Researcher: The target is the non-specific DNA-binding protein Dps: MEAEQIGLVDTEVRPIVDELNDYLANYHIHYQKLRGAHWNVKGKSFFTLHVKFEELYTNAVATIDELAERVLTLGKAPLSRYQDYIETATIKEINTIGVEDVQLVEAILEDFTALIEMERKLMESTAAHGDDGTNDMINRFMQFKEKNTWMLRAFCGKS

The starting design is a 64-residue minibinder: GRGAQLLTEEEYQQVLALLNEDDRAVYRQMYEAYESGDYSKMPKALTDDQFLRFVQAVRAVENQ

Where does it sit?

Modeller: Its opening loop follows the target's loop around G43 and K44. Its second helix covers the target's F46 and F47, the next loop runs past H50, V51 and E55, and its third helix reaches K147, M151 and F155. All structures and binding outcomes here are computed, and none has been checked by experiment.

Researcher: The first variant changes the binder's L to V at position 7 and D to E at position 48. L7 touches the target's K44, while D48 salt-bridges to K147 and contacts M151.

Modeller: Predicted binding is reduced, so the start remains the running best. V7 meets the target's F47 instead, and E48 keeps the salt bridge. Binder L52 loses M151 and binder F54 loses T48, suggesting a less snug third helix.

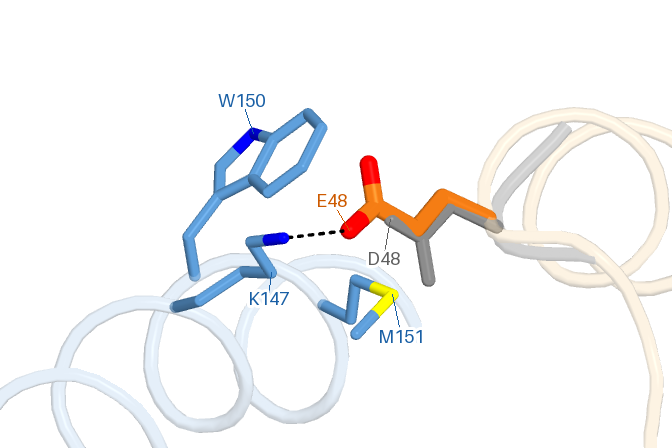
D to E at position 48 beside K147, W150 and M151, with the old side chain gray, the new one orange and target residues blue. The close-ups each come from a single predicted structure, whose polar contacts are dashed; some don't hold up in repeat predictions, and the text doesn't count them.

Researcher: What about F to Q at position 54 and V to L at position 58? In the third helix, these rest against the target's T48 and K44 respectively.

Modeller: That comes out behind in the prediction. Q54 hydrogen-bonds to T48 and L58 shifts to S45, but binder L46 loses T48. The hydrogen bond may not repay the lost nonpolar cover.

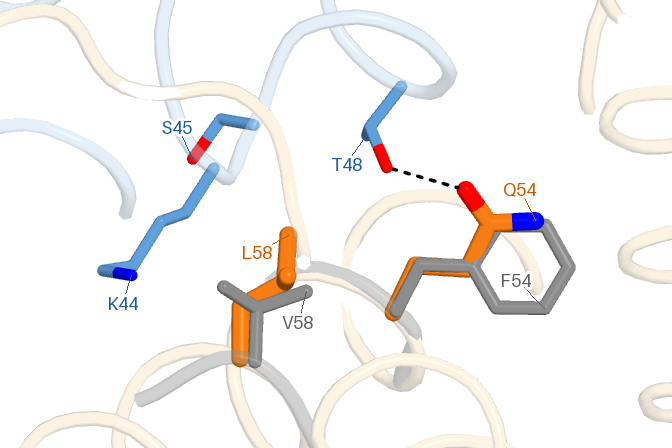
F to Q at position 54 and V to L at position 58, with target K44, S45 and T48.

Researcher: In the opening loop, take A to L at position 4 and L to P at position 7. A4 has a backbone hydrogen bond with the target's G43, and L7 touches K44.

Modeller: A predicted gain makes this the running best. L4 reaches the target's G98 and E100, P7 contacts both K44 and F47, and binder L6 adds a backbone hydrogen bond to K44. Leucine probably covers more surface while proline steadies the loop, though their shares cannot be separated.

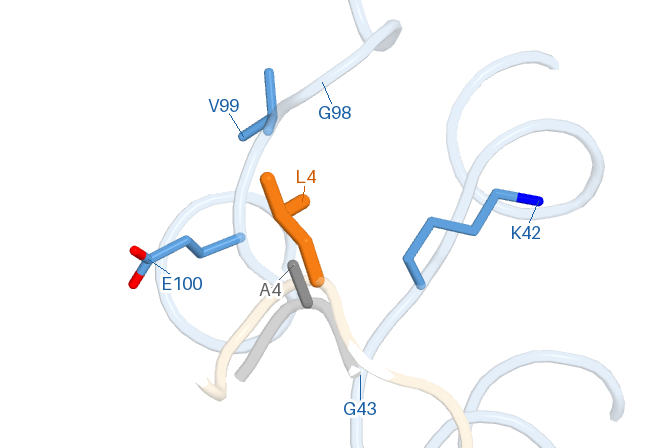
A to L at position 4, with target K42, G43 and G98 to E100.

Researcher: Next are E to P at position 11 and L to V at position 52. E11 salt-bridges to the target's K44, and L52 lies against W150 and M151.

Modeller: The predicted loss is large. The model cannot place this binder reliably, so there are no new contacts to interpret. Proline removes the charge and may disturb the first helix, while valine shortens a hydrophobic side chain.

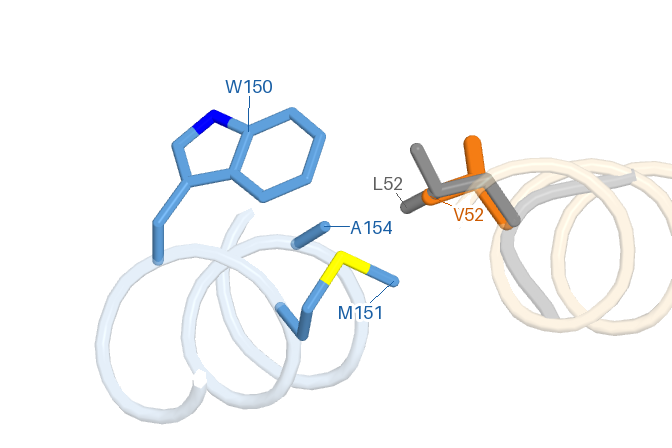
L to V at position 52, with target W150, M151 and A154.

Researcher: And D to Q at position 48 with E to Y at position 62? D48 pairs with the target's K147, and E62 lies along K44.

Modeller: This variant falls behind in the prediction. Both new residues touch those lysines, but the K147 salt bridge goes, and binder E11 and L52 lose packing against K44 and M151. Removing acids beside lysines plausibly costs electrostatic attraction.

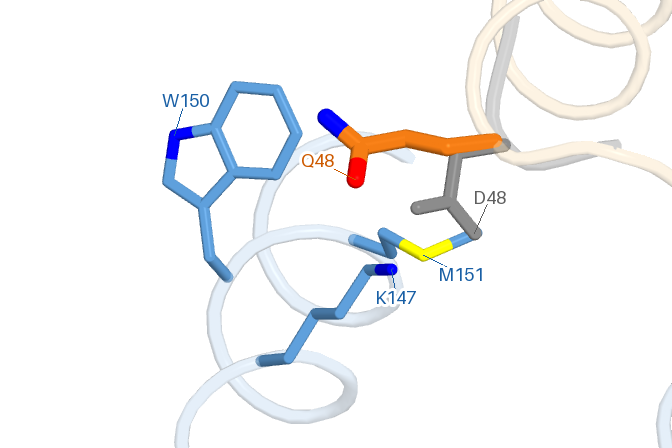
D to Q at position 48, with target K147, W150 and M151.

Researcher: Consider L to E at position 6 and M to E at position 42, both in loops. L6 touches the target's K42 and F46 and bonds through its backbone to K44. M42 touches H50.

Modeller: Predicted binding is improved, and both replacements carry forward. E6 keeps those contacts. E42 hydrogen-bonds to the target's H50 and reaches V51, while binder Y39 gains F46. That better fit may outweigh having the target's like-charged E54 nearby.

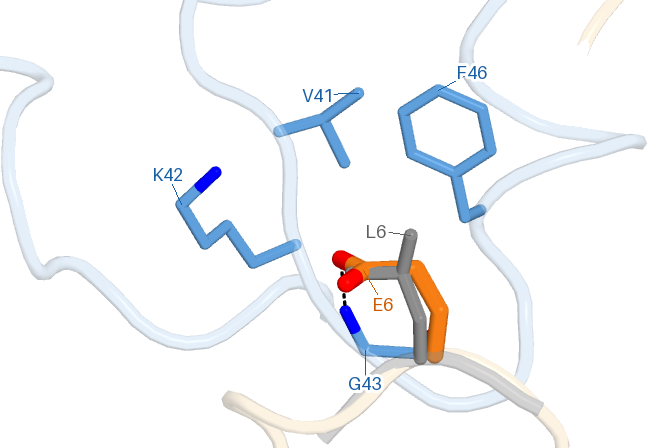
L to E at position 6, with target V41, K42, G43 and F46.

Researcher: How about L to N at position 4 and L to I at position 52? L4 now contacts the target's K42 and G98 to E100, and L52 covers W150 and M151.

Modeller: There is a predicted loss. N4 only grazes the target, and I52 keeps M151 without W150. Leucine's shape seems to reach surface that these side chains miss.

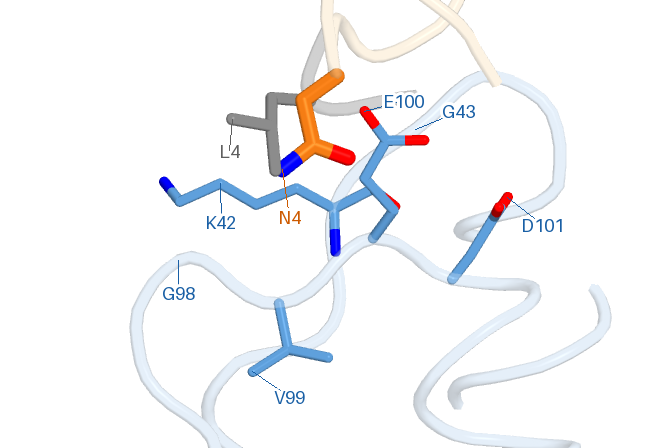
L to N at position 4, with target K42, G43 and G98 to D101.

Researcher: Take E to I at position 42 and K to E at position 44. E42 hydrogen-bonds to the target's H50, while the binder's own K44 only brushes V51 and E55.

Modeller: Predicted binding is greatly reduced. I42 cannot form that bond and hardly meets H50 or V51. Binder Y39 loses F46 and H50, and binder E6 loses K42. E44 stays peripheral, though its charge could be unwelcome near the target's E55.

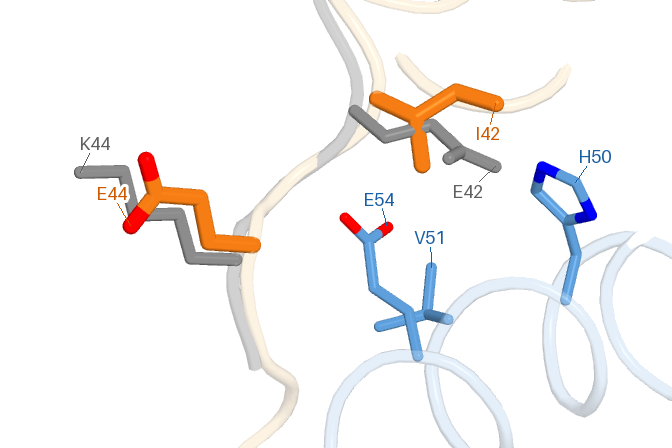
E to I at position 42 and K to E at position 44, with target H50, V51 and E54.

Researcher: What of K to Y at position 44 and R to L at position 59? That lysine sits at the interface edge, and R59 hydrogen-bonds to the backbone of the target's F155.

Modeller: The pair trails the running best in the prediction. Y44 skims the target's E55, and L59 touches K158. Leucine's side chain cannot donate the hydrogen bond, which may explain some of the drop.

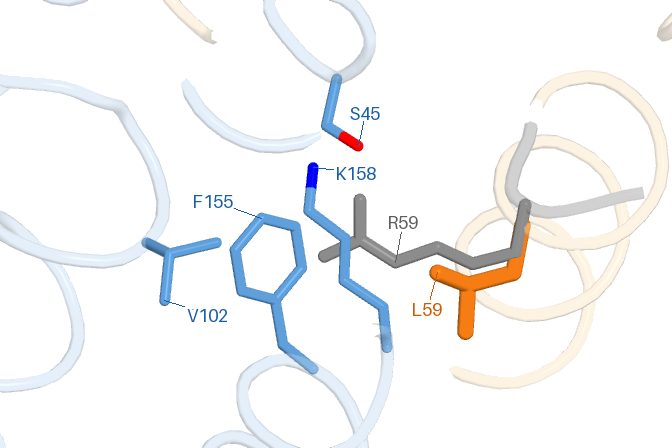
R to L at position 59, with target S45, V102, F155 and K158.

Researcher: Then comes Y to L at position 39 with K to F at position 44. Y39 spans the target's F46 and H50, and the lysine lightly touches V51 and E55.

Modeller: This brings a large predicted loss. L39 keeps only H50, suggesting that the aromatic ring helps span both residues. F44 remains marginal. Every replacement of binder K44 accompanies a loss, so its charge may matter, but it never changes alone.

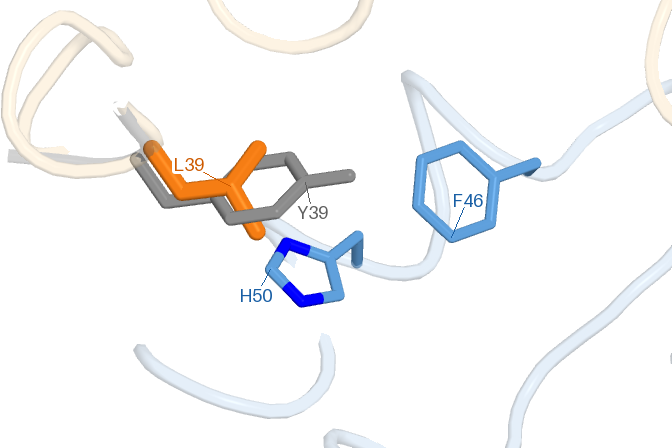
Y to L at position 39, with target F46 and H50.

Researcher: Suppose L to F at position 4 and P to V at position 7. L4 lies against the target's K42 and G98 to E100, and P7 against K44 and F47.

Modeller: It lands far behind in the prediction. F4 makes only glancing contact. V7 keeps proline's partners, but binder E6 loses K42 and F46. A bulky ring, a looser backbone or both could unsettle the loop.

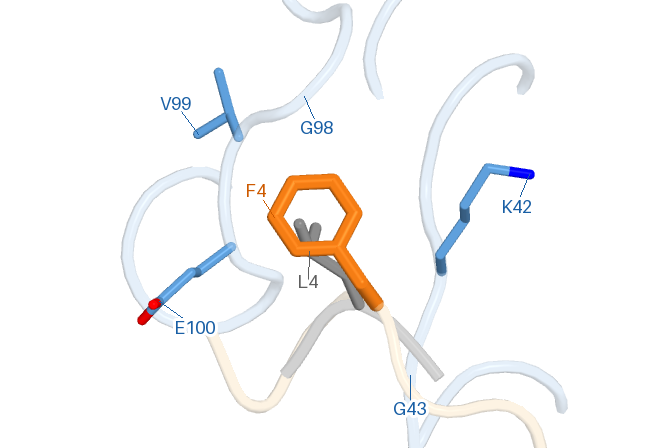
L to F at position 4, with target K42, G43 and G98 to E100.

Researcher: What happens with G to A at position 1 and E to Q at position 62? G1 just brushes the target's E100, and E62 touches K44.

Modeller: Predicted binding is essentially unchanged, and the running best stays. A1 has no lasting contact, and Q62 still touches K44. The charge at position 62 therefore looks dispensable.

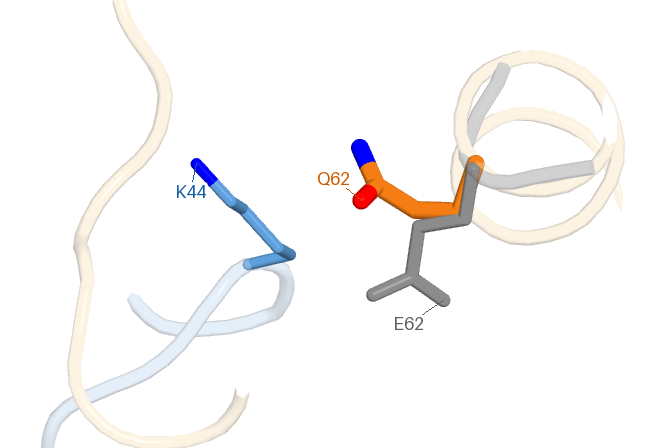
E to Q at position 62, with target K44.

Researcher: And G to F at position 1 with V to F at position 55? G1 is faintly in touch with the target's E100, and V55 sits against F155.

Modeller: The result is a predicted loss. F1 scarcely engages, and F55 still meets F155. Binder F51 gains the target's L49 and L152, but R59 loses its bond to F155's backbone. The larger ring may displace the end of the helix.

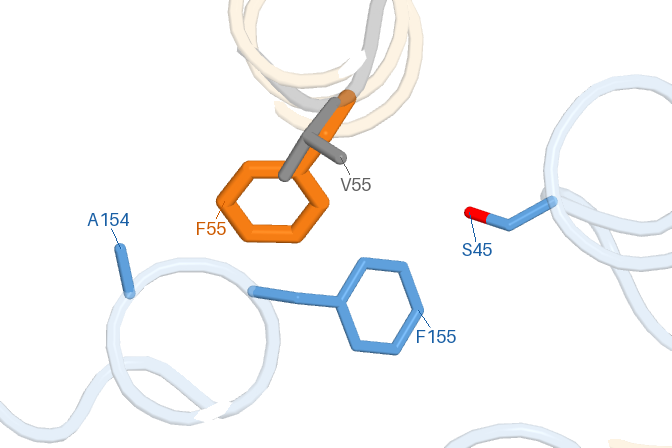
V to F at position 55, with target S45, A154 and F155.

Researcher: In the loop before the third helix, take E to H at position 42 and P to V at position 43. E42 bonds to the target's H50, and both touch V51.

Modeller: Predicted binding is sharply reduced. H42 hydrogen-bonds to the target's E54 instead, leaving H50 and V51, while V43 keeps V51. Binder D48 gains packing against K147, but E6 and Y39 both lose F46. Switching partners or losing proline's rigidity may shift the loop.

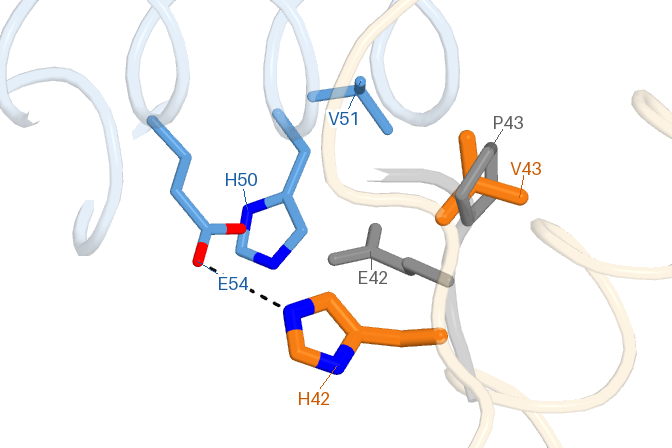
E to H at position 42 and P to V at position 43, with target H50, V51 and E54.

Researcher: Next, G to S at position 3 and E to N at position 6. G3 skims the target's K42, G43, E100 and D101. E6 touches K42 and F46, with a backbone bond to K44.

Modeller: This comes out ahead in the prediction and becomes the running best. S3 touches only lightly. N6 retains F46 and the K44 bond, and adds a hydrogen bond to G43's backbone. Binder R2 gains a backbone bond to the target's E100, a salt bridge with D101 and contact with V102. Together the replacements seem to seat the loop better.

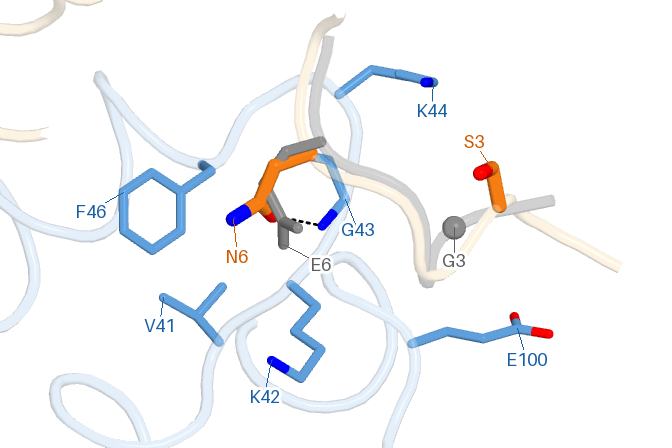
G to S at position 3 and E to N at position 6, with target V41 to K44, F46 and E100.

Researcher: What about E to Y at position 11 and D to Q at position 48? These acids form salt bridges with the target's K44 and K147 respectively.

Modeller: The prediction puts it far behind. Y11 still touches K44, and Q48 meets W150 and M151, but both bridges disappear. So do binder R2's bridge to D101 and Q5's backbone bond to K44. New contacts, from binder Y12 to F47 and R59 to A154, apparently cannot compensate.

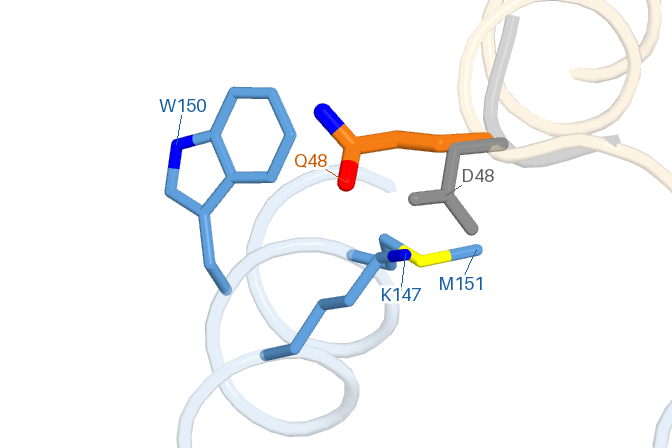
D to Q at position 48, with target K147, W150 and M151.

Researcher: Consider S to D at position 3 and V to W at position 58. S3 grazes the target's K42 to K44, and V58 rests on K44.

Modeller: A large predicted loss follows. Both new residues contact K44, and binder Y12 and R59 gain F47 and A154, but R2 loses packing against E100 and V102 and its D101 bridge. Crowding around the target's K44 may push the opening loop aside.

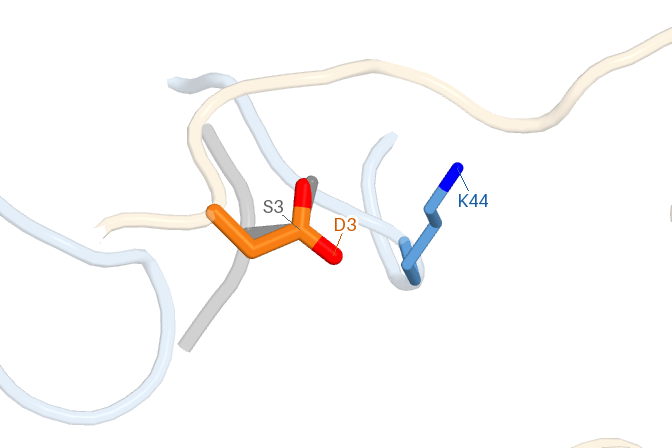
S to D at position 3, with target K44.

Researcher: And E to V at position 11 with D to S at position 48, where the acids pair with the target's K44 and K147?

Modeller: Predicted binding is reduced. V11 has no stable contact, and S48 keeps only M151. Binder S3 gains a hydrogen bond to the target's E100 and Y12 reaches F47, but R2 lets go of E100 and D101. The missing salt bridges are a likely cause.

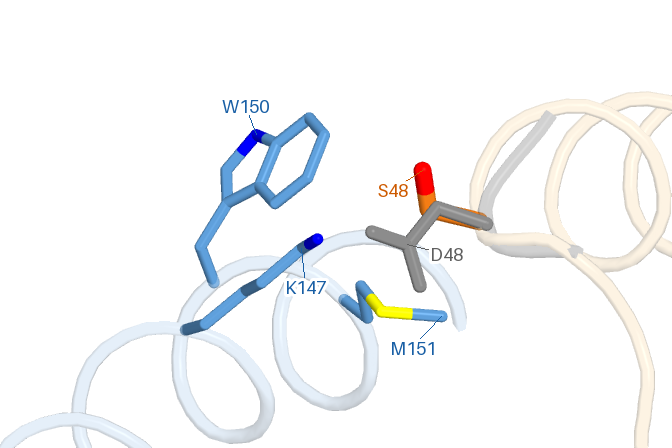
D to S at position 48, with target K147, W150 and M151.

Researcher: Which design is best overall?

Modeller: The one carrying S3, L4, N6, P7 and E42, which has a confidently modelled interface and a large predicted gain over the start: GRSLQNPTEEEYQQVLALLNEDDRAVYRQMYEAYESGDYSKEPKALTDDQFLRFVQAVRAVENQ

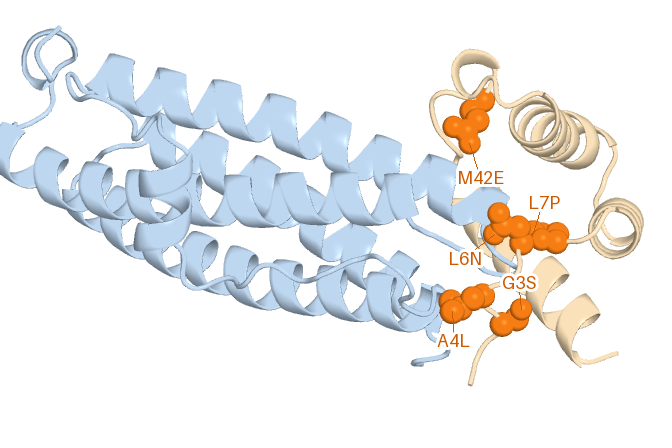
The whole final complex, with the target pale blue, the binder pale orange and side chains that differ from the start as orange spheres.

Researcher: So what does this target want from a binder?

Modeller: The predictions favor an opening loop fitted closely to the target's G43 and K44, with leucine at binder position 4, a hydrogen-bonding asparagine at 6, proline at 7 and R2 reaching the target's D101. They favor acids at binder positions 11 and 48, facing K44 and K147, and glutamate at 42, facing H50.

The nonpolar contacts come from binder Y27, M30, Y31, Y34 and Y39 over the target's F46 and F47, and from L46, F51, L52, F54 and V55 along T48, V51, M151 and F155. Of these, only Y39, L52, F54 and V55 are varied, so the others' importance is inferred from structure.

Replacements always come in pairs, which leaves individual effects uncertain. Still, the predictions argue against bulky aromatics at binder positions 4, 55 and 58, proline within the first helix, replacing the binder's K44 or R59, and giving up the salt bridges or the hydrogen bond to the target's H50.